# Designing a minibinder against a Bacillota response regulator

A phenylalanine stands in a loop of the target, a response regulator from Bacillota, offering a flat, nonpolar ring to an approaching protein. The sequence may cover just one domain of the regulator, and the binder is a helical protein of 64 residues.

Target sequence: MKKILLVDDEQSFLQNLDMALSKYFEIYAATGVREAIDILKQNVIDLICSDLYMRDGTGVDLLQEVKKNHRNIPFILLSGIEYNWDIKMAEHYGAIFIPKGEFDLIKQIVTIADL

Starting binder: DELREFYRRAVRRLRRANKRVYREFLSAFLRGLAETDDEEEIIAALRRFLRRYRDARLGLEAAQ

Predicted complex (target, then binder):
């Protein structure tokens, strides 16, 4: 079972996303950039799914840290804002953007993991 | 695809109207997906969410 790291500082969304993905993945959950980096240092993670804006940094900050450590881990960026310079920046670094309101959010995450 | 169209209309209207309620609606949808495969049950849960929001007098018909 593939290992997904979910990163989001909104507890309710994080818990429900975890529940919705739990039959497809072994779930690792973080509420910010620092906790996410600590998890990545201690675990082999197959897929990252991160919110864009968090209290201690951004999903772009996390993406840049992941790229520095040369892991070719697929990176999904979630945001409630669909037209944003930070999203374009993340896509430039190879992240895949999915809007938080996407109806097929779970299906798209699972599809990306199987590629 | 009754659930897809219902969801998309609700998301579009809530996102413009109130970002906190929008985020709570997204969370309610994910909870529905985690709890059941029955689309009619998910629609019913989301309709209950939207009714509570309307009753709280935030004035939003956006989720219909």
């Amino acid at each position: 079972m593939k290992k997904i790291l979910l990163v989001d500082d909104e507890q309710s969304f994080l818990q429900n996303l975890d529940m919705a993905l739990s039959k497809y993945f072994e779930i690792y959950a973080a509420t910010g950039v620092r906790e996410a980096i600590d998890i990545l240092k201690q675990n082999v993670i197959d897929l990252i799914c991160s919110d864009l804006y968090m209290r201690d940094g951004t999903g772009v900050d996390l993406l840049q840290e992941v790229k520095k450590n040369h892991r070719n881990i697929p990176f999904i960026l979630l945001s409630g804002i669909e037209y944003n310079w930070d999203i374009k920046m993340a896509e430039h670094y190879g992240a895949i953007f999915i809007p938080k309101g996407e109806f097929d959010l779970i299906k798209q995450i699972v599809t990306i993991a199987d590629l | 695809d009754e659930l897809r169209e219902f969801y998309r209309r609700a998301v579009r209207r809530l996102r413009r109207a109130n970002k906190r309620v929008y985020r709570e609606f997204l969370s309610a949808f994910l909870r529905g997906l985690a709890e059941t495969d029955d689309e009619e049950e998910i629609i019913a849960a989301l309709r209950r969410f939207l009714r509570r929001y309307r009753d709280a007098r935030l004035g939003l018909e956006a989720a219909q």

That ring is target Phe103. In the starting complex, the binder's first helix lies against its loop, while the second also reaches the target helix carrying Phe13 and Asn16. All structures and effects on binding here are computed, and none is measured.

Each variant is made from the best design so far and compared with it. Substitutions are always in the binder, and they carry forward only where stated.

## 1. Arg4→Lys and Arg31→Glu

Arg4 rests against target Phe103 and forms a salt bridge with target Asp104, while Arg31 only grazes target Asn16. What happens if one keeps its charge and the other reverses it?

Prediction: The pair is expected to be very harmful. Both positions keep their contacts, although binder Ser27 loses a hydrogen bond to target Ser12. That small change does not readily explain so large a loss.

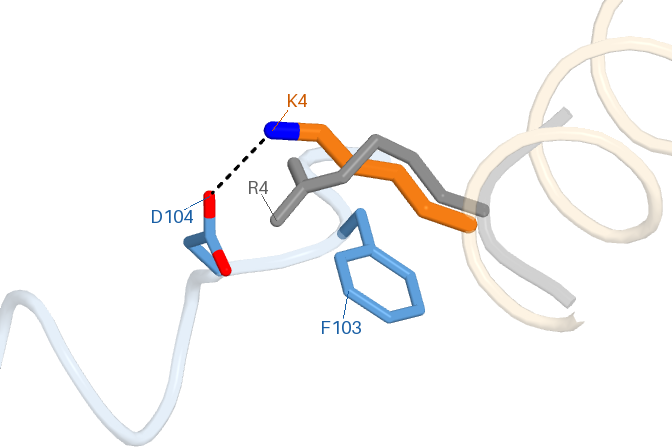
Arg4→Lys beside target Phe103 and Asp104, with the old side chain in gray, the new one in orange and target residues in blue. Only one of the repeated predictions is pictured each time, with dashes for its possible hydrogen bonds; the discussion ignores those that don't recur across predictions.

## 2. Leu33→Tyr and Ala34→Met

Leu33 brushes target Ile106, and Ala34 sits against target Met19 and Ala20. How do larger side chains fare here?

Prediction: Considerable harm is predicted. Tyr33 meets Ile106, but Met34 keeps only Met19. Despite new contacts elsewhere, the first helix loses several, including binder Tyr7's hydrogen bond to target Gly101. The added bulk may change how the binder sits.

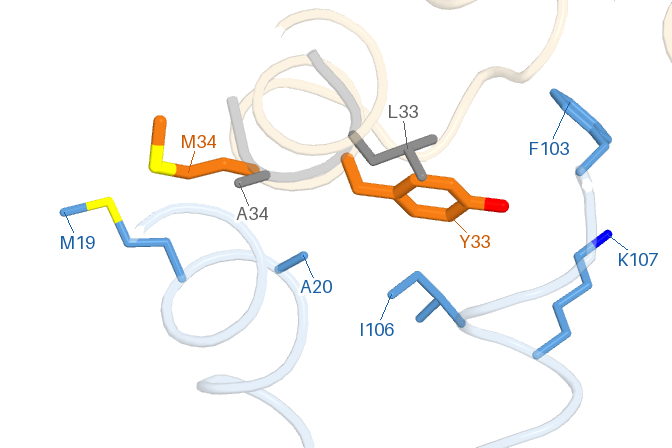
Leu33→Tyr and Ala34→Met with target Met19, Ala20, Phe103 and Ile106.

## 3. Arg15→Lys and Glu35→Leu

Arg15 forms a salt bridge with target Glu82, and Glu35 has no lasting contact. What follows from shortening the first and making the second nonpolar?

Prediction: This variant is predicted to be very harmful. Lys15 bonds to the backbone of target Gly80 instead, and Leu35 stays clear of the target. Binder Ser27 loses its hydrogen bonds to target Ser12, which may matter, but neither substitution can be singled out.

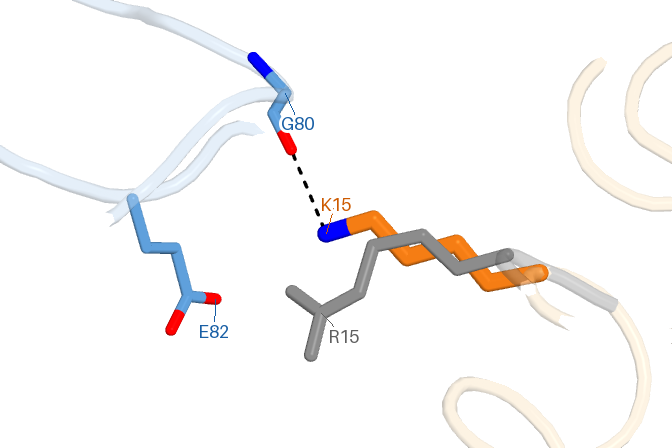
Arg15→Lys near target Gly80 and Glu82.

## 4. Tyr7→Pro and Phe29→Tyr

Tyr7 lies against target Gly101 and Phe103 and hydrogen-bonds to the Gly101 backbone. Phe29 also touches Phe103. What if one position loses a hydroxyl and the other gains one?

Prediction: The exchange is predicted to be harmful. The binder shifts, and Tyr29 leaves Phe103 to bond with the backbone of target Gly101 and Glu102. Pro7 still touches the loop but loses the hydrogen bond. Since proline also strains helices, it is the likelier cause.

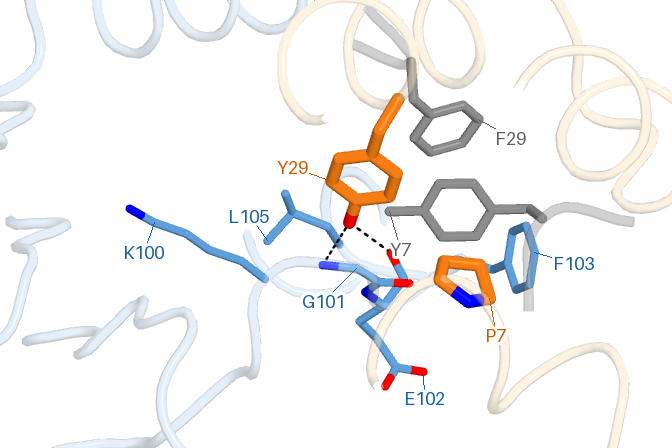
Tyr7→Pro and Phe29→Tyr beside target Gly101, Glu102, Phe103 and Leu105.

## 5. Tyr7→Val and Leu30→Glu

Tyr7 holds the target's Gly101 backbone, while Leu30 nestles among target Phe13, Asn16, Leu17 and Ile106. How does the interface respond to a smaller residue and an acid?

Prediction: The combination is computed to be severely harmful, leaving no reliable placement for the binder. Burying a charge in a mostly nonpolar pocket is probably costly, and valine cannot supply tyrosine's hydrogen bond.

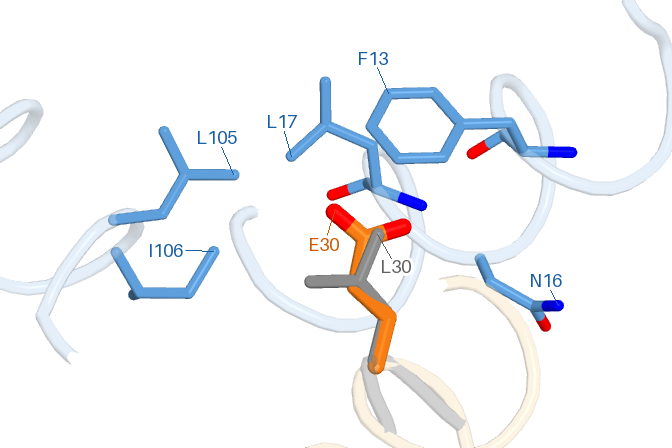
Leu30→Glu, laid onto the earlier design's pose, among target Phe13, Asn16, Leu17 and Ile106.

## 6. Leu26→His and Arg31→His

Leu26 touches target Phe13, Lys100 and Gly101, and Arg31 skims target Asn16. What does histidine do at these positions?

Prediction: It is expected to be very harmful, and the binder's position becomes uncertain. A flat, polar ring may fit poorly where leucine meets Phe13, though His31 could also contribute.

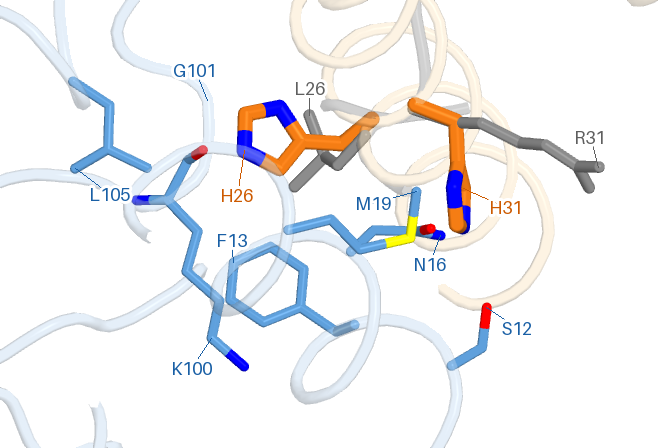
Leu26→His and Arg31→His, laid onto the earlier design's pose, near target Phe13, Asn16, Lys100 and Gly101.

## 7. Val11→Ala and Asp55→Ile

Val11 makes slight contact with target Gly101. Asp55, in the third helix, has no steady partner on the target. Does changing them matter?

Prediction: The pair is predicted to be harmless but brings no gain. Neither new residue holds the target. A salt bridge from binder Asp37 to target Lys23 appears as the one from binder Arg15 to target Glu82 goes, suggesting little net change at the edges.

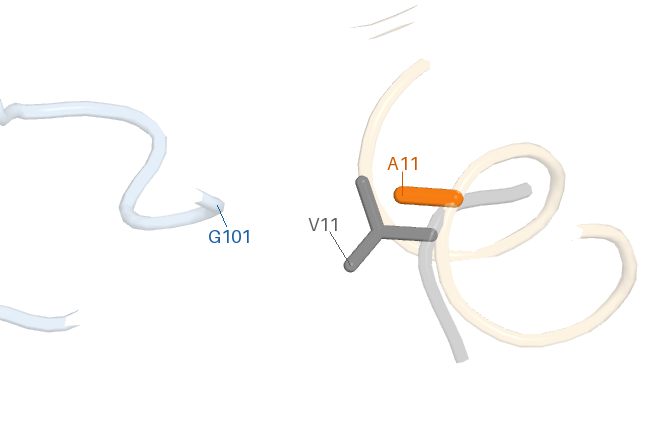
Val11→Ala near target Gly101.

## 8. Arg4→Lys and Leu30→Met

Arg4 contacts target Phe103 and Asp104, and Leu30 occupies the pocket by target Phe13 and Leu17. What comes of two substitutions that each preserve chemical character?

Prediction: Great harm is predicted, with no dependable binding arrangement. Flexible methionine may fill the pocket less well than branched leucine. However, Lys4 also appears in variant 1, so either could be responsible.

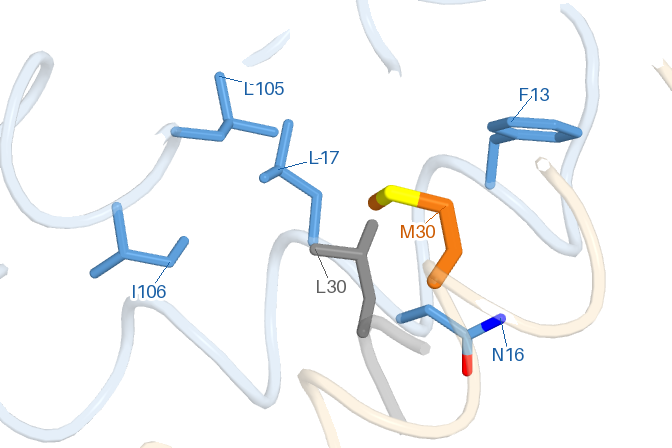
Leu30→Met among target Phe13, Asn16, Leu17 and Ile106.

## 9. Val11→Asn and Tyr22→His

Val11 grazes target Gly101, and Tyr22 grazes both Gly101 and target Gly80. How do polar replacements fare at such light contacts?

Prediction: They are expected to be very harmful, and no convincing complex emerges. The old contacts do not explain this. Alanine is tolerated at position 11, so asparagine's weaker helix preference or the loss of Tyr22 may be involved.

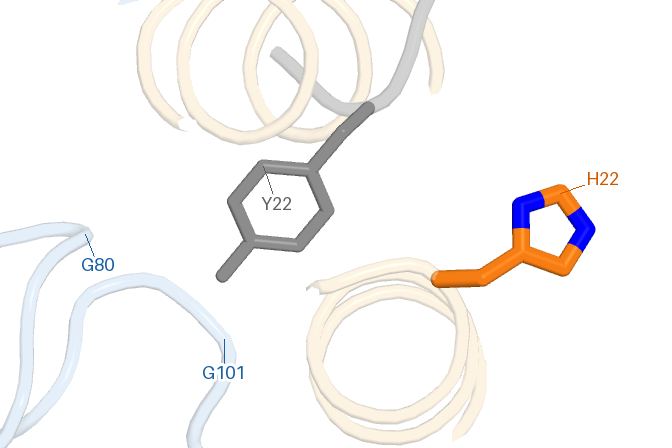
Tyr22→His, laid onto the earlier design's pose, near target Gly80 and Gly101.

## 10. Phe29→Tyr and Arg31→Leu

Phe29 leans on target Phe103, while Arg31 just reaches target Asn16. What is the effect of adding a hydroxyl and removing a charge?

Prediction: The pair is predicted to be helpful, and both substitutions carry forward into the new best design so far. Tyr29 keeps the Phe103 contact and adds a hydrogen bond to its backbone. Leu31 settles against Asn16 and target Met19, whose nonpolar side chain suits leucine. Either may supply the gain. The edge salt bridges also swap as in variant 7.

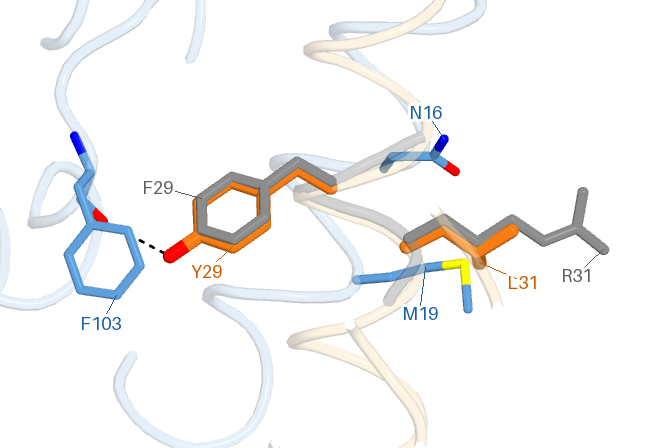
Phe29→Tyr and Arg31→Leu with target Asn16, Met19 and Phe103.

## 11. Arg15→Glu and Leu30→Pro

Arg15 now only brushes target Gly80, Ile81 and Glu82, and Leu30 still fills the pocket by target Phe13. What do a charge reversal and a proline bring?

Prediction: The computed effect is severely harmful, with the binding position left unresolved. Proline probably disrupts the second helix and underfills the pocket, while Glu15 may repel Glu82.

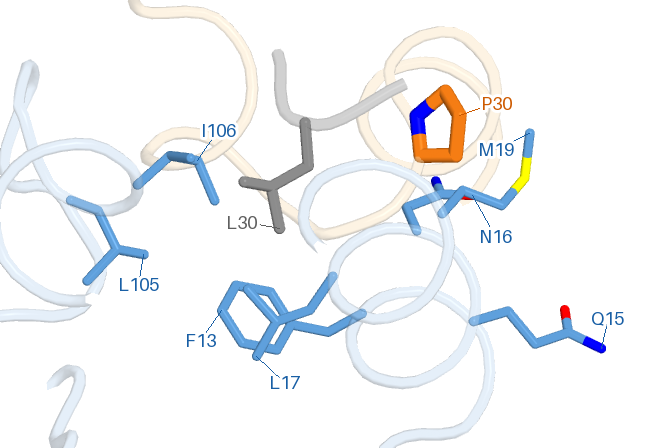
Leu30→Pro, laid onto the earlier design's pose, near target Phe13, Asn16, Leu17 and Ile106.

## 12. Tyr7→Leu and Leu26→Met

Tyr7 touches target Phe103 and bonds to target Gly101, while Leu26 spans target Phe13, Lys100 and Gly101. Is nonpolar character enough at these positions?

Prediction: This variant is predicted to be very harmful and cannot be placed reliably. Leucine lacks tyrosine's ring and hydroxyl, and methionine has a different shape from leucine. Both changes could loosen the fit around Gly101.

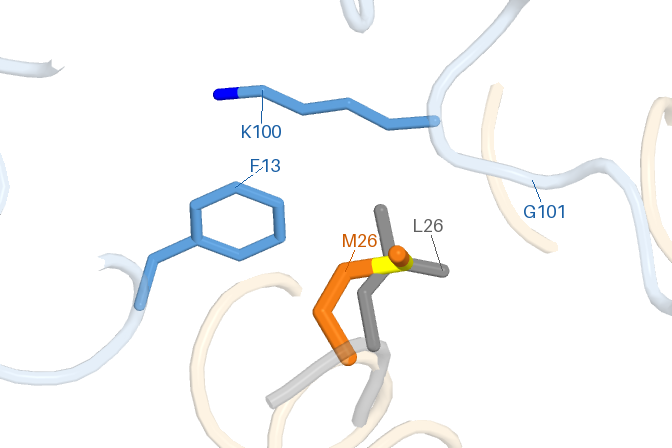
Leu26→Met beside target Phe13, Lys100 and Gly101.

## 13. Leu30→Phe and Leu31→Phe

Leu30 sits in the pocket by target Phe13 and Leu17, and Leu31 covers target Asn16 and Met19. How do aromatic rings compare?

Prediction: They are expected to be highly harmful, and the modelled complex is no longer trustworthy. Crowding is a plausible reason, particularly in the pocket, though either ring could be at fault.

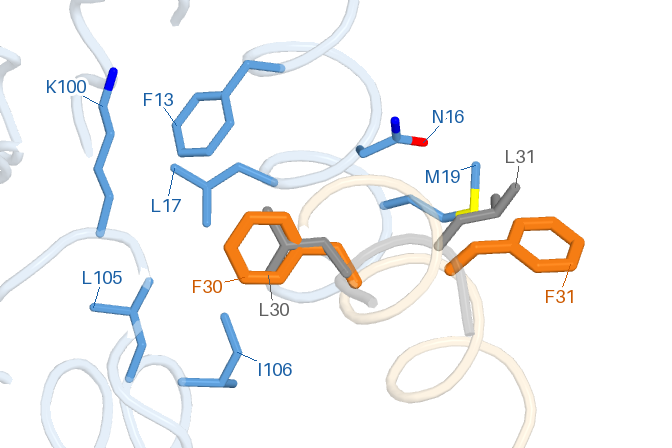
Leu30→Phe and Leu31→Phe among target Phe13, Asn16, Leu17, Met19 and Ile106.

## 14. Arg8→Glu and Tyr53→Asn

Neither Arg8, in the first helix, nor Tyr53, in the third, holds a steady contact with the target. What happens when both change?

Prediction: The variant is predicted to be helpful and becomes the best design so far, with both substitutions retained. Glu8 just grazes target Phe103, and Asn53 remains apart from the target. These contacts do not explain the gain, which may arise within the binder, perhaps from relieving repulsion in its arginine-rich first helix.

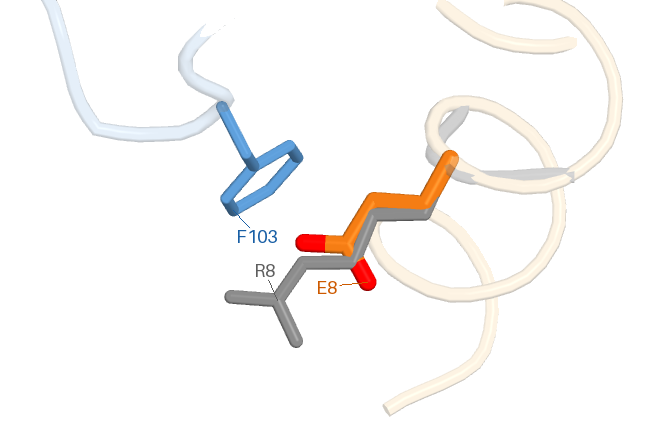
Arg8→Glu near target Phe103.

## 15. Glu5→Arg and Arg15→Lys

Glu5 has no regular target contact, and Arg15 lightly touches target Gly80, Ile81 and Glu82. What follows from reversing one charge and keeping the other?

Prediction: Both together are expected to be harmless, without improving anything. Arg5 stays off the target and Lys15 only skims Gly80, consistent with both being peripheral.

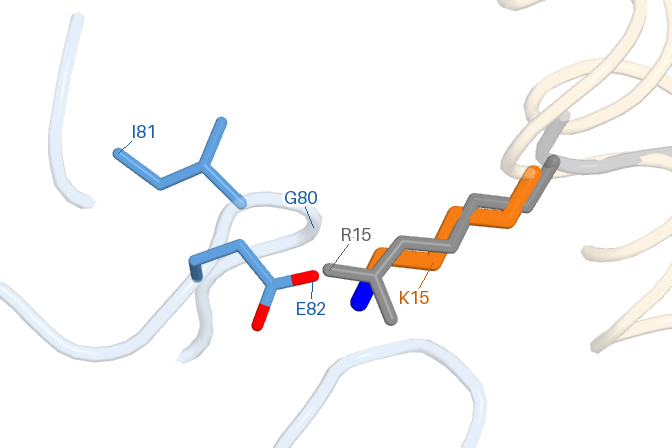
Arg15→Lys near target Gly80, Ile81 and Glu82.

## 16. Arg15→Lys and Asp55→Val

Arg15 lies at the fringe of target Glu82, and Asp55 makes no lasting contact. How does lysine fare with this partner substitution?

Prediction: The computed effect is neutral. Lys15 forms a salt bridge with Glu82, while Val55 stays away from the target. An exposed charge pair may gain little because water competes for both partners.

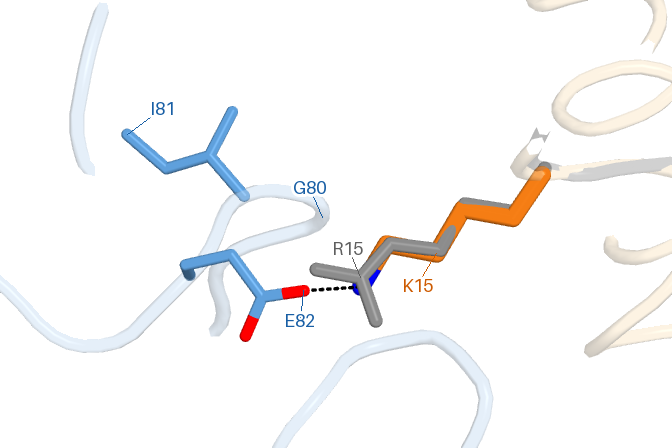
Arg15→Lys beside target Gly80, Ile81 and Glu82.

## 17. Tyr7→Ile and Ser27→Thr

Tyr7 bonds to the target's Gly101 backbone. Ser27 fits against target Ser12 and hydrogen-bonds to it and to target Asn16. What do side chains that branch near the backbone do here?

Prediction: They are predicted to be very harmful, leaving no credible placement. Threonine keeps a hydroxyl, but its extra methyl may crowd Ser12. Isoleucine, like every replacement tried for Tyr7, lacks the ring and hydroxyl.

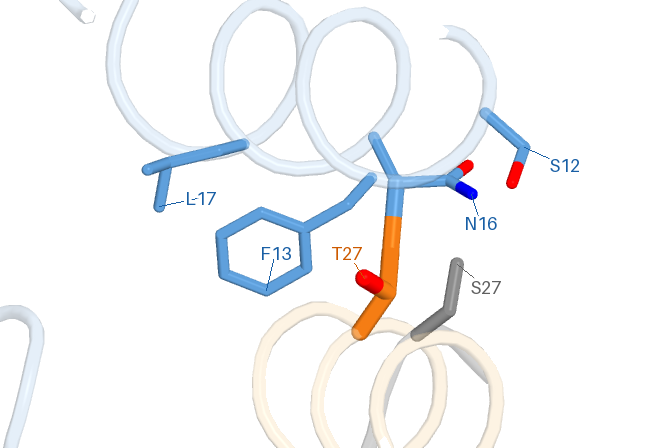
Ser27→Thr beside target Ser12, Phe13 and Asn16.

## 18. Ser27→Leu and Tyr29→Trp

Ser27 hydrogen-bonds to target Ser12 and Asn16, and Tyr29 to the backbone of target Phe103. What results from trading their hydroxyls for bulk?

Prediction: The trade is expected to be harmful. Leu27 touches Ser12 and target Phe13 but bonds only through its own backbone, to Asn16. Trp29 touches Phe103 without a hydrogen bond. Binder Leu26 also loses Phe13 and binder Leu31 loses Asn16, suggesting that bulk displaces the helix.

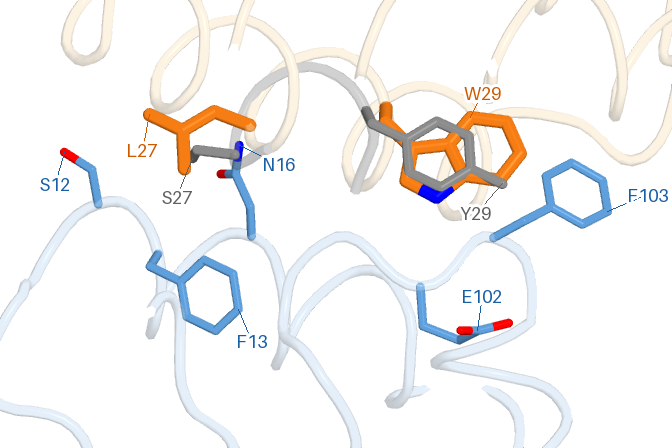
Ser27→Leu and Tyr29→Trp with target Ser12, Phe13, Asn16 and Phe103.

## 19. Arg9→Ser and Arg15→Lys

Arg9 has no steady target partner, while Arg15 brushes the target loop around Glu82. What does replacing both arginines do?

Prediction: It is predicted to be harmless, with no advantage. Ser9 remains off the target, and Lys15 again pairs with Glu82. Lysine's repeated tolerance casts suspicion on Glu35→Leu in variant 3, although the surrounding design differs.

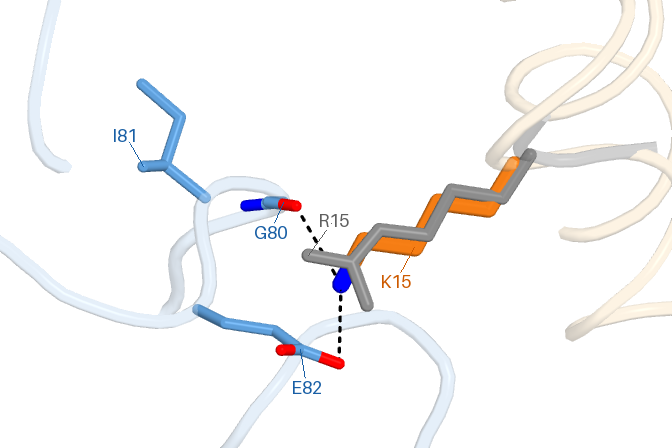
Arg15→Lys with target Gly80, Ile81 and Glu82.

## What this target wants

The best design overall is variant 14, carrying Arg8→Glu, Phe29→Tyr, Arg31→Leu and Tyr53→Asn. It is predicted to bind far better than the start, with a confidently modelled interface.

Final binder: DELREFYERAVRRLRRANKRVYREFLSAYLLGLAETDDEEEIIAALRRFLRRNRDARLGLEAAQ

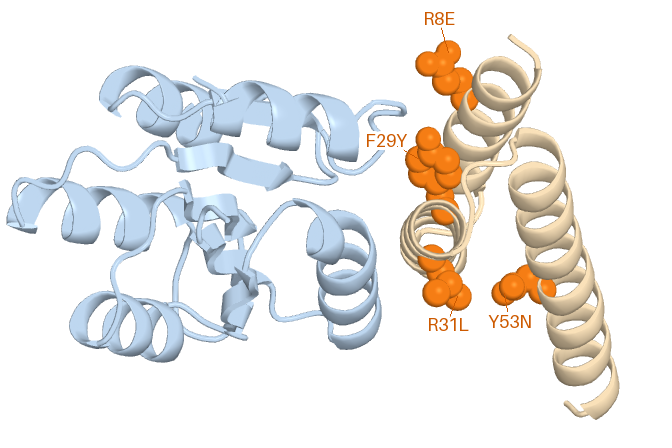
The whole final complex, with the target in pale blue, the binder in pale orange and side chains that differ from the start as orange spheres.

Along the target's helix, the predictions favor leucines at binder positions 26, 30 and 31, covering target Phe13, Leu17, Ile106 and Met19. They favor small neighbors: Ser27 to hydrogen-bond with target Ser12 and Asn16, and Ala34 against target Met19 and Ala20.

Around target Phe103, they favor binder Tyr7 and Tyr29, whose rings meet the loop while their hydroxyls can bond to its backbone. Binder Leu3 and Arg4 complete this patch, with Arg4 pairing with target Asp104. At the edges, binder Arg23 and Asp37 pair with target Glu10 and Lys23, while a salt bridge to target Glu82 appears optional.

The predictions discourage proline in the contacting helices, charge in the Leu30 pocket, extra bulk along the second helix and loss of the bonding hydroxyls. Even similar replacements for Arg4, Leu26 or Leu30 look risky. Because every variant changes two residues, these preferences remain inferences about each position.